Fitting a helical minibinder to a plant GDSL esterase/lipase

How do you hold on to a surface that is partly greasy, partly polar and built largely from loops? That is the problem posed by this site on the Arabidopsis thaliana GDSL esterase/lipase At2g24560. Aromatic and aliphatic side chains sit beside hydroxyls and carboxylates, so a binder has to cover the oily patches without stranding polar groups away from water.

Here is the target: ATNATSQPLFPAILIFGDSTVDTGNNNYHSQTIFKAKHLPYGIDLPNHKASGRFTNGKIFSDIIATKLNIKQFVPPFLQPNLSDQEIVTGVCFASAGAGYDDHTSLSTQAIRVLDQQKMFKNYIARLKSIVGDKKAMEIIKNALVVISAGPNDFILNYYDIPSRRLEFPHISGYQDFVLQRLDNFVRELYSLGCRKIMVGGLPPMGCLPIQMTAKFRNALRFCLEQENRDSVLYNQKLQNLLPQIEASLTGSKILYSNVYDPMMDMMQNPSKYGFKETKRGCCGTGHLETSFMCNAFSPTCRNHSEFLFFDSIHPSEATYNYMGNFLDTQIRVWLSLRLKS

And here is our starting minibinder, 92 residues long: MTKEEYKEMAEILVKAIQDFFKKNDDPEERRDFLKVAAFVAASNEELMKQFIKLIVKNFDKETIKTAYEVMRLRQHMTPEEFQEFLKEVLSE

The predicted pose of the binder on its target:
Amino acid sequence: ATNATSQPLFPAILIFGDSTVDTGNNNYHSQTIFKAKHLPYGIDLPNHKASGRFTNGKIFSDIIATKLNIKQFVPPFLQPNLSDQEIVTGVCFASAGAGYDDHTSLSTQAIRVLDQQKMFKNYIARLKSIVGDKKAMEIIKNALVVISAGPNDFILNYYDIPSRRLEFPHISGYQDFVLQRLDNFVRELYSLGCRKIMVGGLPPMGCLPIQMTAKFRNALRFCLEQENRDSVLYNQKLQNLLPQIEASLTGSKILYSNVYDPMMDMMQNPSKYGFKETKRGCCGTGHLETSFMCNAFSPTCRNHSEFLFFDSIHPSEATYNYMGNFLDTQIRVWLSLRLKS
Amino acid sequence: MTKEEYKEMAEILVKAIQDFFKKNDDPEERRDFLKVAAFVAASNEELMKQFIKLIVKNFDKETIKTAYEVMRLRQHMTPEEFQEFLKEVLSE
């Protein structure tokens, strides 16, 4: 039952980004290589059916929405026949394989982060048709906006192939390029009515199983320290940038979402989280498998919650749930501190 | 990684494709699996070279063509650039 006298912190959630938050938009985007509309993805969802989420159960989008008491599952905007209630409480615009750099979408054929704001414009029109113009803009003003992207830009365009190294011989320059595109995207969402924006930093990219496979001899599967140091530097720049954006955008509240530290803690202290495997995914051999290489014929680990990663790239539901606990604390502390000051 | 380690990784990818094809006759699912494997193979230039050398020996023309298009796009090459790259790889 809805508590009509209790105002949730956010009336809606609006999600942009990549595969860590895509709840199924790629199901409706046939060009992309990255699809998860097949088992074992989704094996731990209540209906035990694949939904296009790149994990075994709930994905980060769902976990954030659940912890904030907004909704249990965030539907992808491209899903046909979304109800008025689903629209009013927010949807996902994210696309697995997306990034800030246009080169990323050329490689993955995902829906570019920039193109996700075009989907958002269509969402705004639909929301207005349901609740009227004034109420629609009030919902958007008070919605939590989540932006989670970046790893694909660095992995695909800087680490894996040199497509951006010629233009940016030092990673610091490429970080600035990616951050400028992030800055532009945040300002575009503000111009469309968004005010409460949470921007995710990079995870420890050197600890992704596929990066361990591509960069090391594999015998011991250590994290790639340089990629983790690069992630830290980018995150420091992002933490400096976001207050500057906030100061220039009247009425905005912009939160840095720390995903690096909780994931690193899970890597360094796996028993604390019940993990028995942190260096390979649950699906297949766990070294290379993602998207359709992780499929119904793949051997799948017995105890999904004991694996930090579900495939060679993507966290398990258990990992997303722990990250969500950390994030919920961050949001509540951040809002409390801002109100006091 | 050494050249030999990339060769071993390419062999793992090719075997994975072969094993999947043995289990599944659906041409669309075969193509989807192949595309992801080729995308992964193109994550490093030496891995891609080793993968190409193996697929030309082990698969039919249509399979090879599909893999080439994925690798070309991932490497941001024109068709002409990729053909020159192939000449170099296959002459070694």

Nothing is measured in a lab: the structures are computed, and so is every verdict on binding. Each trial makes one replacement in the running best, initially the starting design, and is compared with it.

We begin with D32E, in the binder's second helix, where the aspartate rests against the target's F292. Introducing it is predicted to lower binding sharply. The variant cannot be placed on the target with any confidence, so we have no new contacts to read. Glutamate keeps the charge and adds just a methylene, and the old contact does not explain so large a drop.

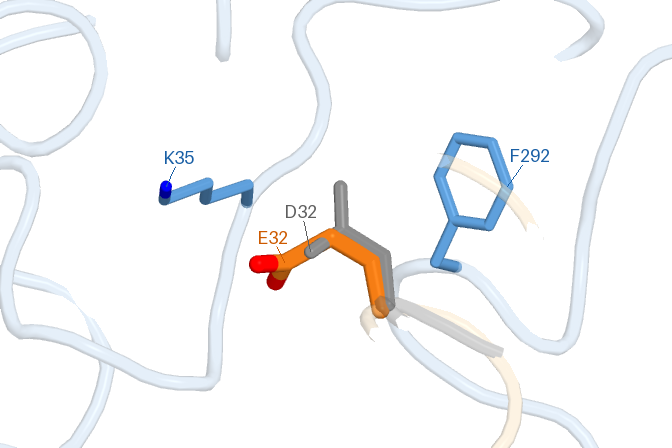
D32E, with the variant laid onto the earlier design's pose, near target K35 and F292; the old side chain is gray, the new one orange and the target's residues blue. In every panel, a dashed line is a polar contact in that particular model; the text counts only contacts that most of the models share.

Next comes V70Q, in the fourth helix, where the valine has no consistent contact with the target. Here is what it does: predicted affinity stays about the same. The glutamine reaches target I33, and binder R74 picks up L156 and I161 across the interface. These additions bring no clear benefit, and we keep the valine.

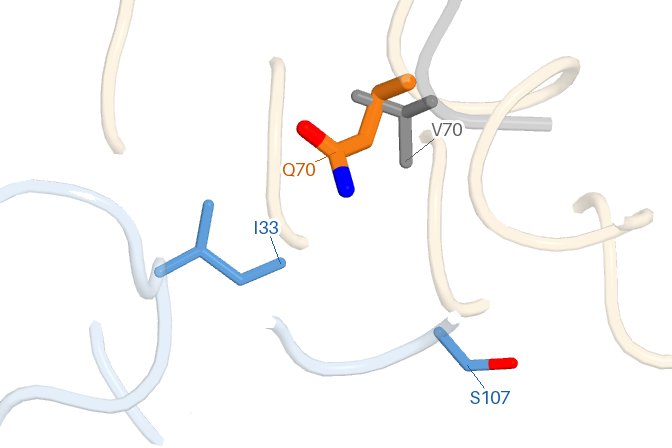
V70Q, with target I33 and S107.

In the first helix we try A16Q, replacing an alanine that likewise has no steady partner. Predicted affinity improves. The glutamine hydrogen-bonds to E289 in a target loop, so the longer side chain probably bridges a gap that a methyl group cannot. This design becomes the running best.

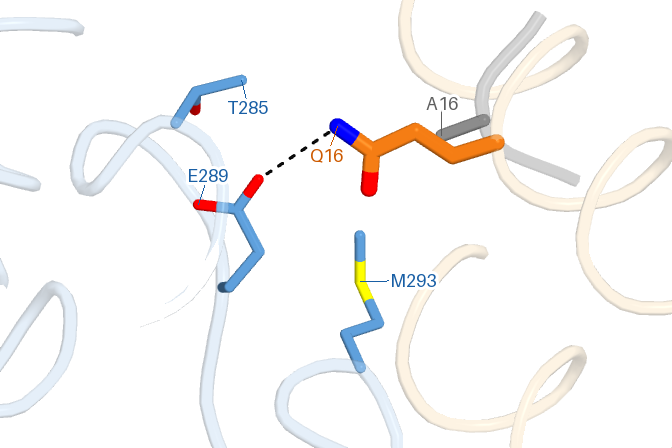
A16Q, with target T285, E289 and M293.

Back in the second helix, A37H replaces an alanine that only grazes target M293. Introducing the histidine is expected to weaken binding greatly. The ring does lie against M293, and binder F39 gains T108, but binder F20 loses N295 and V36 loses T290. The likely reading is that there is too little room here, and the ring disturbs its neighbours' fit. Alanine stays.

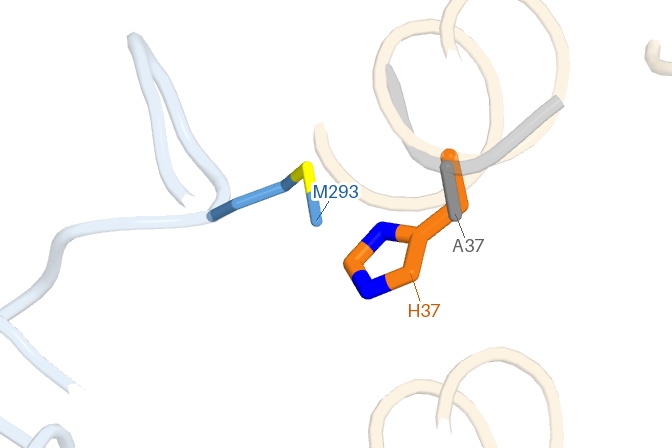
A37H, with target M293.

F39V changes a second-helix phenylalanine that contacts target I33, F34, S107 and L156. What does it do? Predicted affinity falls steeply, and no reliable bound arrangement emerges. The ring spans residues from widely separated stretches of the target chain, and valine presumably cannot fill that space. We keep phenylalanine.

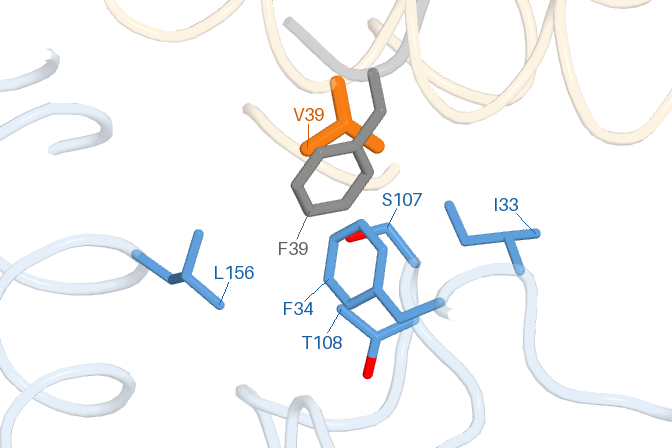
F39V, with target I33, F34, S107, T108 and L156.

Near the binder's amino terminus, T2D replaces a loop threonine that just brushes target F216. Computed affinity is essentially maintained. The aspartate makes only glancing contact with target R217, forming no salt bridge despite the opposite charges. This position is probably too peripheral to matter much, and the running best stands.

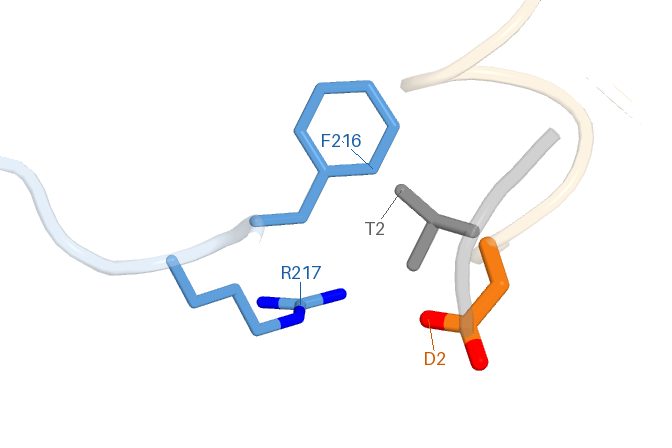
T2D, with target F216 and R217.

We return to the phenylalanine among target I33, F34, S107 and L156 with F39I. Introducing isoleucine is predicted to lower binding severely, again leaving no trustworthy placement on the target. Isoleucine is larger than valine and thoroughly hydrophobic, so greasiness alone seems insufficient. The site likely needs the reach and flat face of the ring, which we retain.

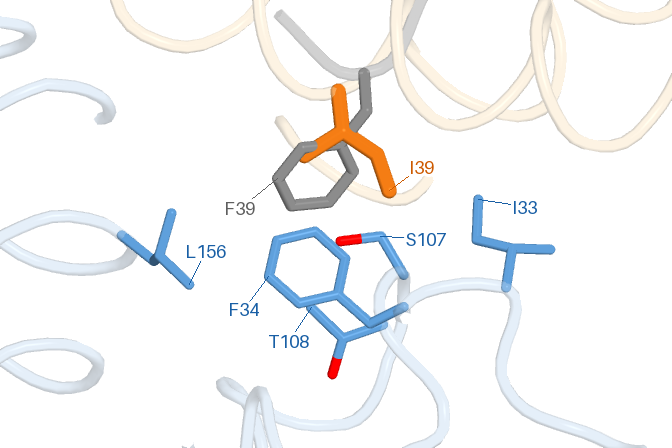
F39I, with target I33, F34, S107, T108 and L156.

One helical turn away is V36Y, where the valine nestles against target I33 and the loop from T290 through M293. Here the modelled affinity drops a long way. The tyrosine gains F34 but gives up F292, and binder Q16 loses its hydrogen bond to E289. A bulky ring in a spot suited to valine probably shifts the binder against that loop. The replacement is set aside.

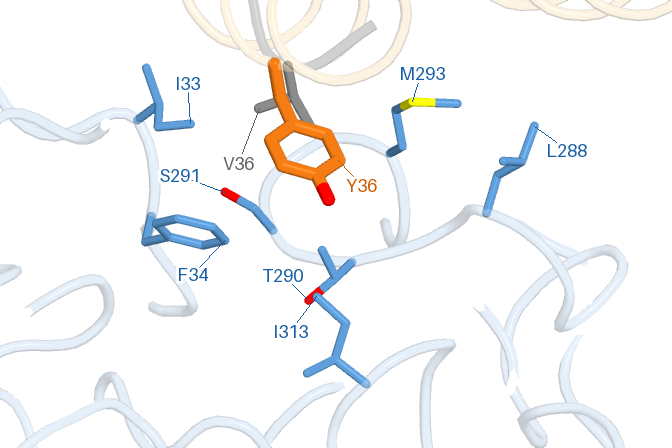
V36Y, with target I33, F34, T290, S291 and M293 among the residues drawn.

In the fourth helix, Q75W replaces a glutamine that only skims target I161. Predicted affinity improves. The tryptophan lies against I161 and P162, nonpolar residues that a broad indole should cover better than an amide can. Nearby, binder R74 gains a hydrogen bond from its backbone to target S107, and H76 gains one to the backbone of target H103, though it no longer packs against S163. The ring may help seat this whole segment. The running best now carries A16Q and Q75W.

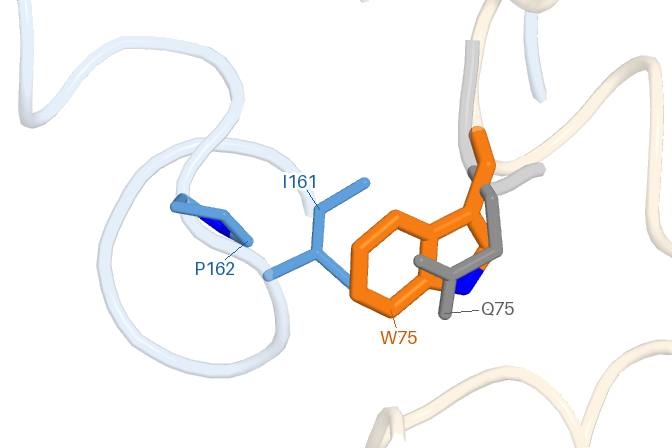
Q75W, with target I161 and P162.

K35M concerns a second-helix lysine of the binder that leans on target I33. Introducing methionine should leave binding about as it is, by the prediction. It touches the same isoleucine, suggesting that a flexible hydrocarbon stretch is enough and the charge matters little. Lysine stays.

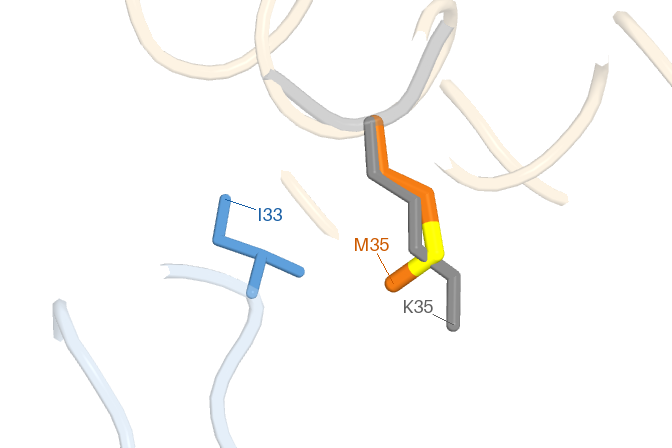
K35M, with target I33.

Now D32E is tried on the present running best, where the aspartate still rests against target F292. This time predicted affinity is about unchanged. The glutamate keeps F292 and forms a salt bridge with the target's K35, while binder K35 and V36 lose target I33. Why the difference from the first trial? A16Q and Q75W may together make the interface more forgiving, but we cannot credit either alone. The running best stands.

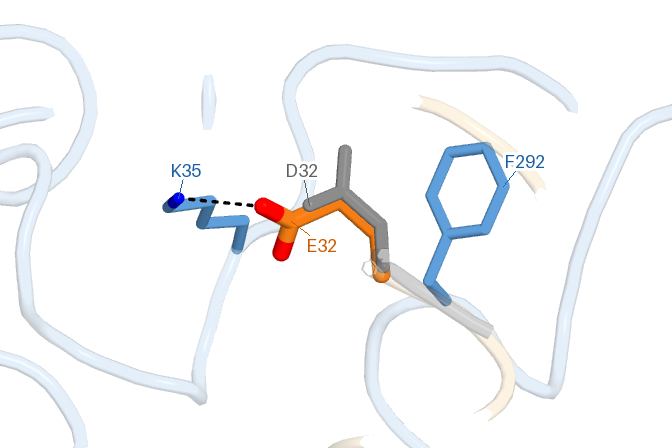
D32E, with target K35 and F292.

Next door, F33L replaces a binder phenylalanine that contacts target M293. Computed affinity holds roughly level. Leucine touches both F292 and M293, although the recently gained hydrogen bonds from binder R74 and H76 disappear. An aliphatic side chain apparently serves this patch as well as an aromatic one, but gives us no reason to switch.

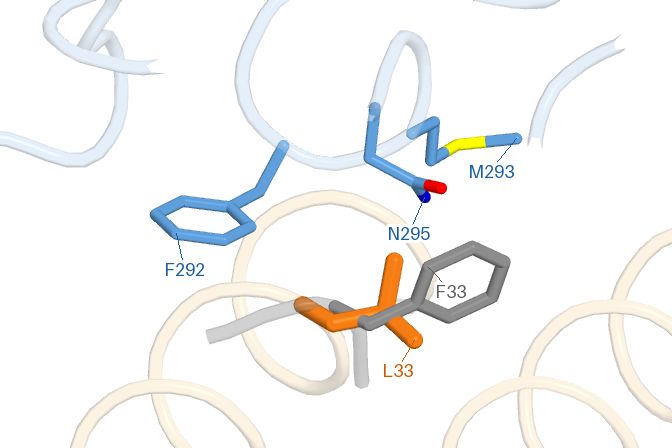
F33L, with target F292, M293 and N295.

R74Y changes a fourth-helix arginine that forms a salt bridge with target D160 and hydrogen-bonds through its backbone to S107. Introducing tyrosine is predicted to leave binding intact. It keeps the backbone bond, hydrogen-bonds to D160 and settles against L156 and I161. A neutral donor with extra nonpolar contact seems a fair exchange for the ion pair. With no clear gain, arginine remains.

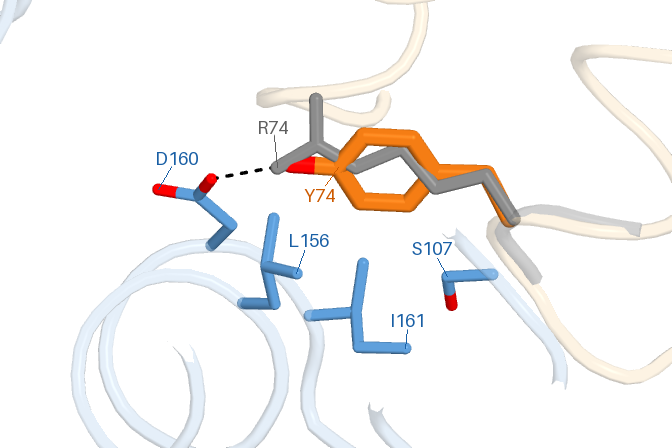
R74Y, with target S107, L156, D160 and I161.

In the first helix, F20T replaces a ring lying against target N295 and F297. Here is what happens: expected affinity hardly moves. Yet the threonine has no lasting contact with the target, so the ring apparently contributes little. Compare position 39, and you see that a phenylalanine at an interface is not automatically an anchor. The running best is unchanged.

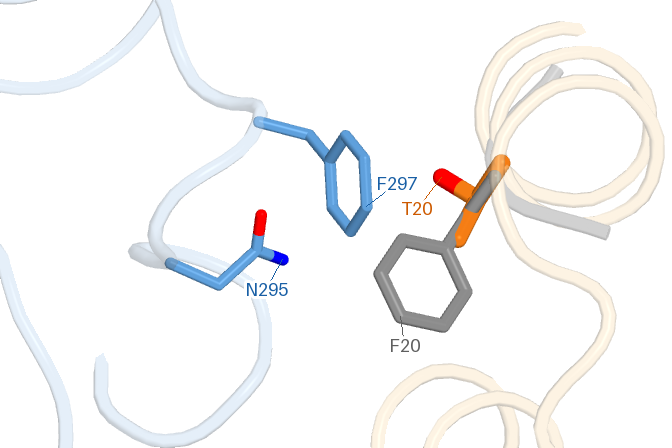
F20T, with target N295 and F297.

A42W replaces a second-helix alanine in slight contact with target I161. Predicted affinity worsens greatly. For all its size, the tryptophan only grazes D160 and I161, while binder S43 loses D160 and H76 loses its hydrogen bonds to H103 and S107. New contacts elsewhere do not compensate. The indole probably crowds this part of the interface, and we keep alanine.

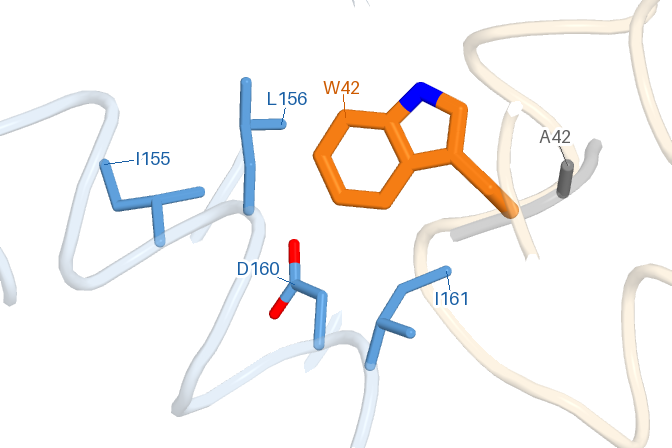
A42W, with target I155, L156, D160 and I161.

L13F changes a first-helix leucine that sits against target L288. Introducing phenylalanine leaves predicted binding much the same. The ring keeps L288 and adds M293, while binder H76 loses its bond to the H103 backbone. There seems to be room for either hydrophobic side chain, and leucine stays.

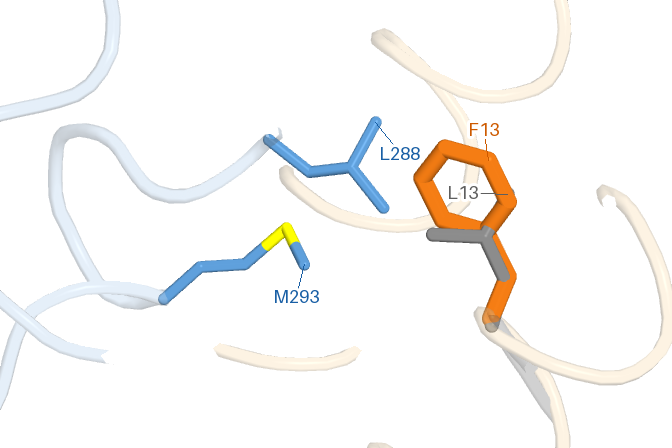
L13F, with target L288 and M293.

Q16F replaces the binder glutamine that hydrogen-bonds to target E289. The effect on modelled affinity is negligible. Phenylalanine cannot make that bond, but lies against L288, E289 and M293. So the earlier gain over alanine may come from reaching this loop, whether by hydrogen bonding or by nonpolar contact. We keep glutamine.

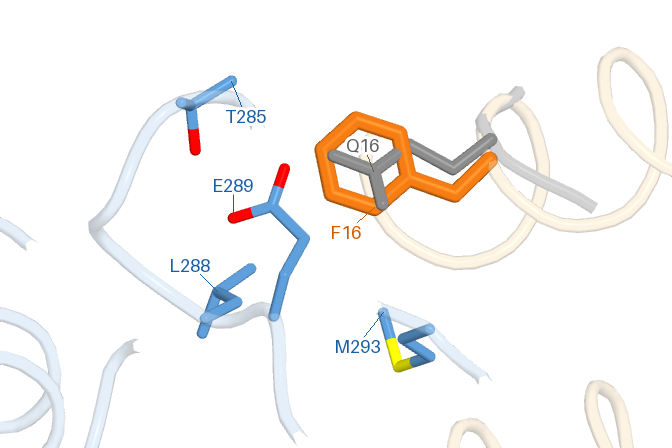
Q16F, with target T285, L288, E289 and M293.

The overall best design carries A16Q and Q75W. It is predicted to bind far better than the starting design, and its interface is modelled with confidence.

Its sequence is: MTKEEYKEMAEILVKQIQDFFKKNDDPEERRDFLKVAAFVAASNEELMKQFIKLIVKNFDKETIKTAYEVMRLRWHMTPEEFQEFLKEVLSE

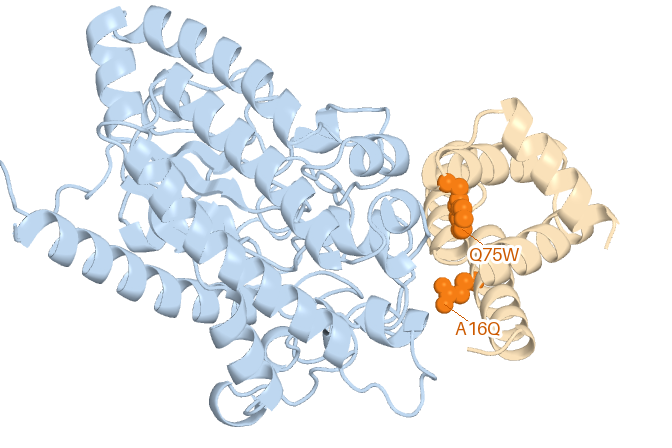
The whole final complex, with the target pale blue, the binder pale orange and the side chains that differ from the start as orange spheres.

So what does this target want? The predictions favor an interface centred on the binder's second helix, with an aromatic ring at 39 against target I33, F34, S107, T108 and L156, and a compact valine at 36 against the T290 to M293 loop. On the flanks, they favor a side chain at 16 long enough to reach the E289 region, either glutamine or phenylalanine, and a broad nonpolar ring at 75 over I161 and P162. Position 74 does equally well with arginine or tyrosine as a partner for target D160. Binder H76 hydrogen-bonds to H103, S107 and S163, though it is never itself replaced.

There is latitude elsewhere: leucine or phenylalanine at binder positions 13 and 33, and some freedom at 2, 20, 35 and 70. Aspartate is the safer choice at 32, since glutamate is tolerated in only one of the two backgrounds. What the predictions advise against is shrinking 39 to a branched aliphatic residue, or forcing a ring into 36, 37 or 42. Keep those three small, and put added bulk on the flanks where there is room for it.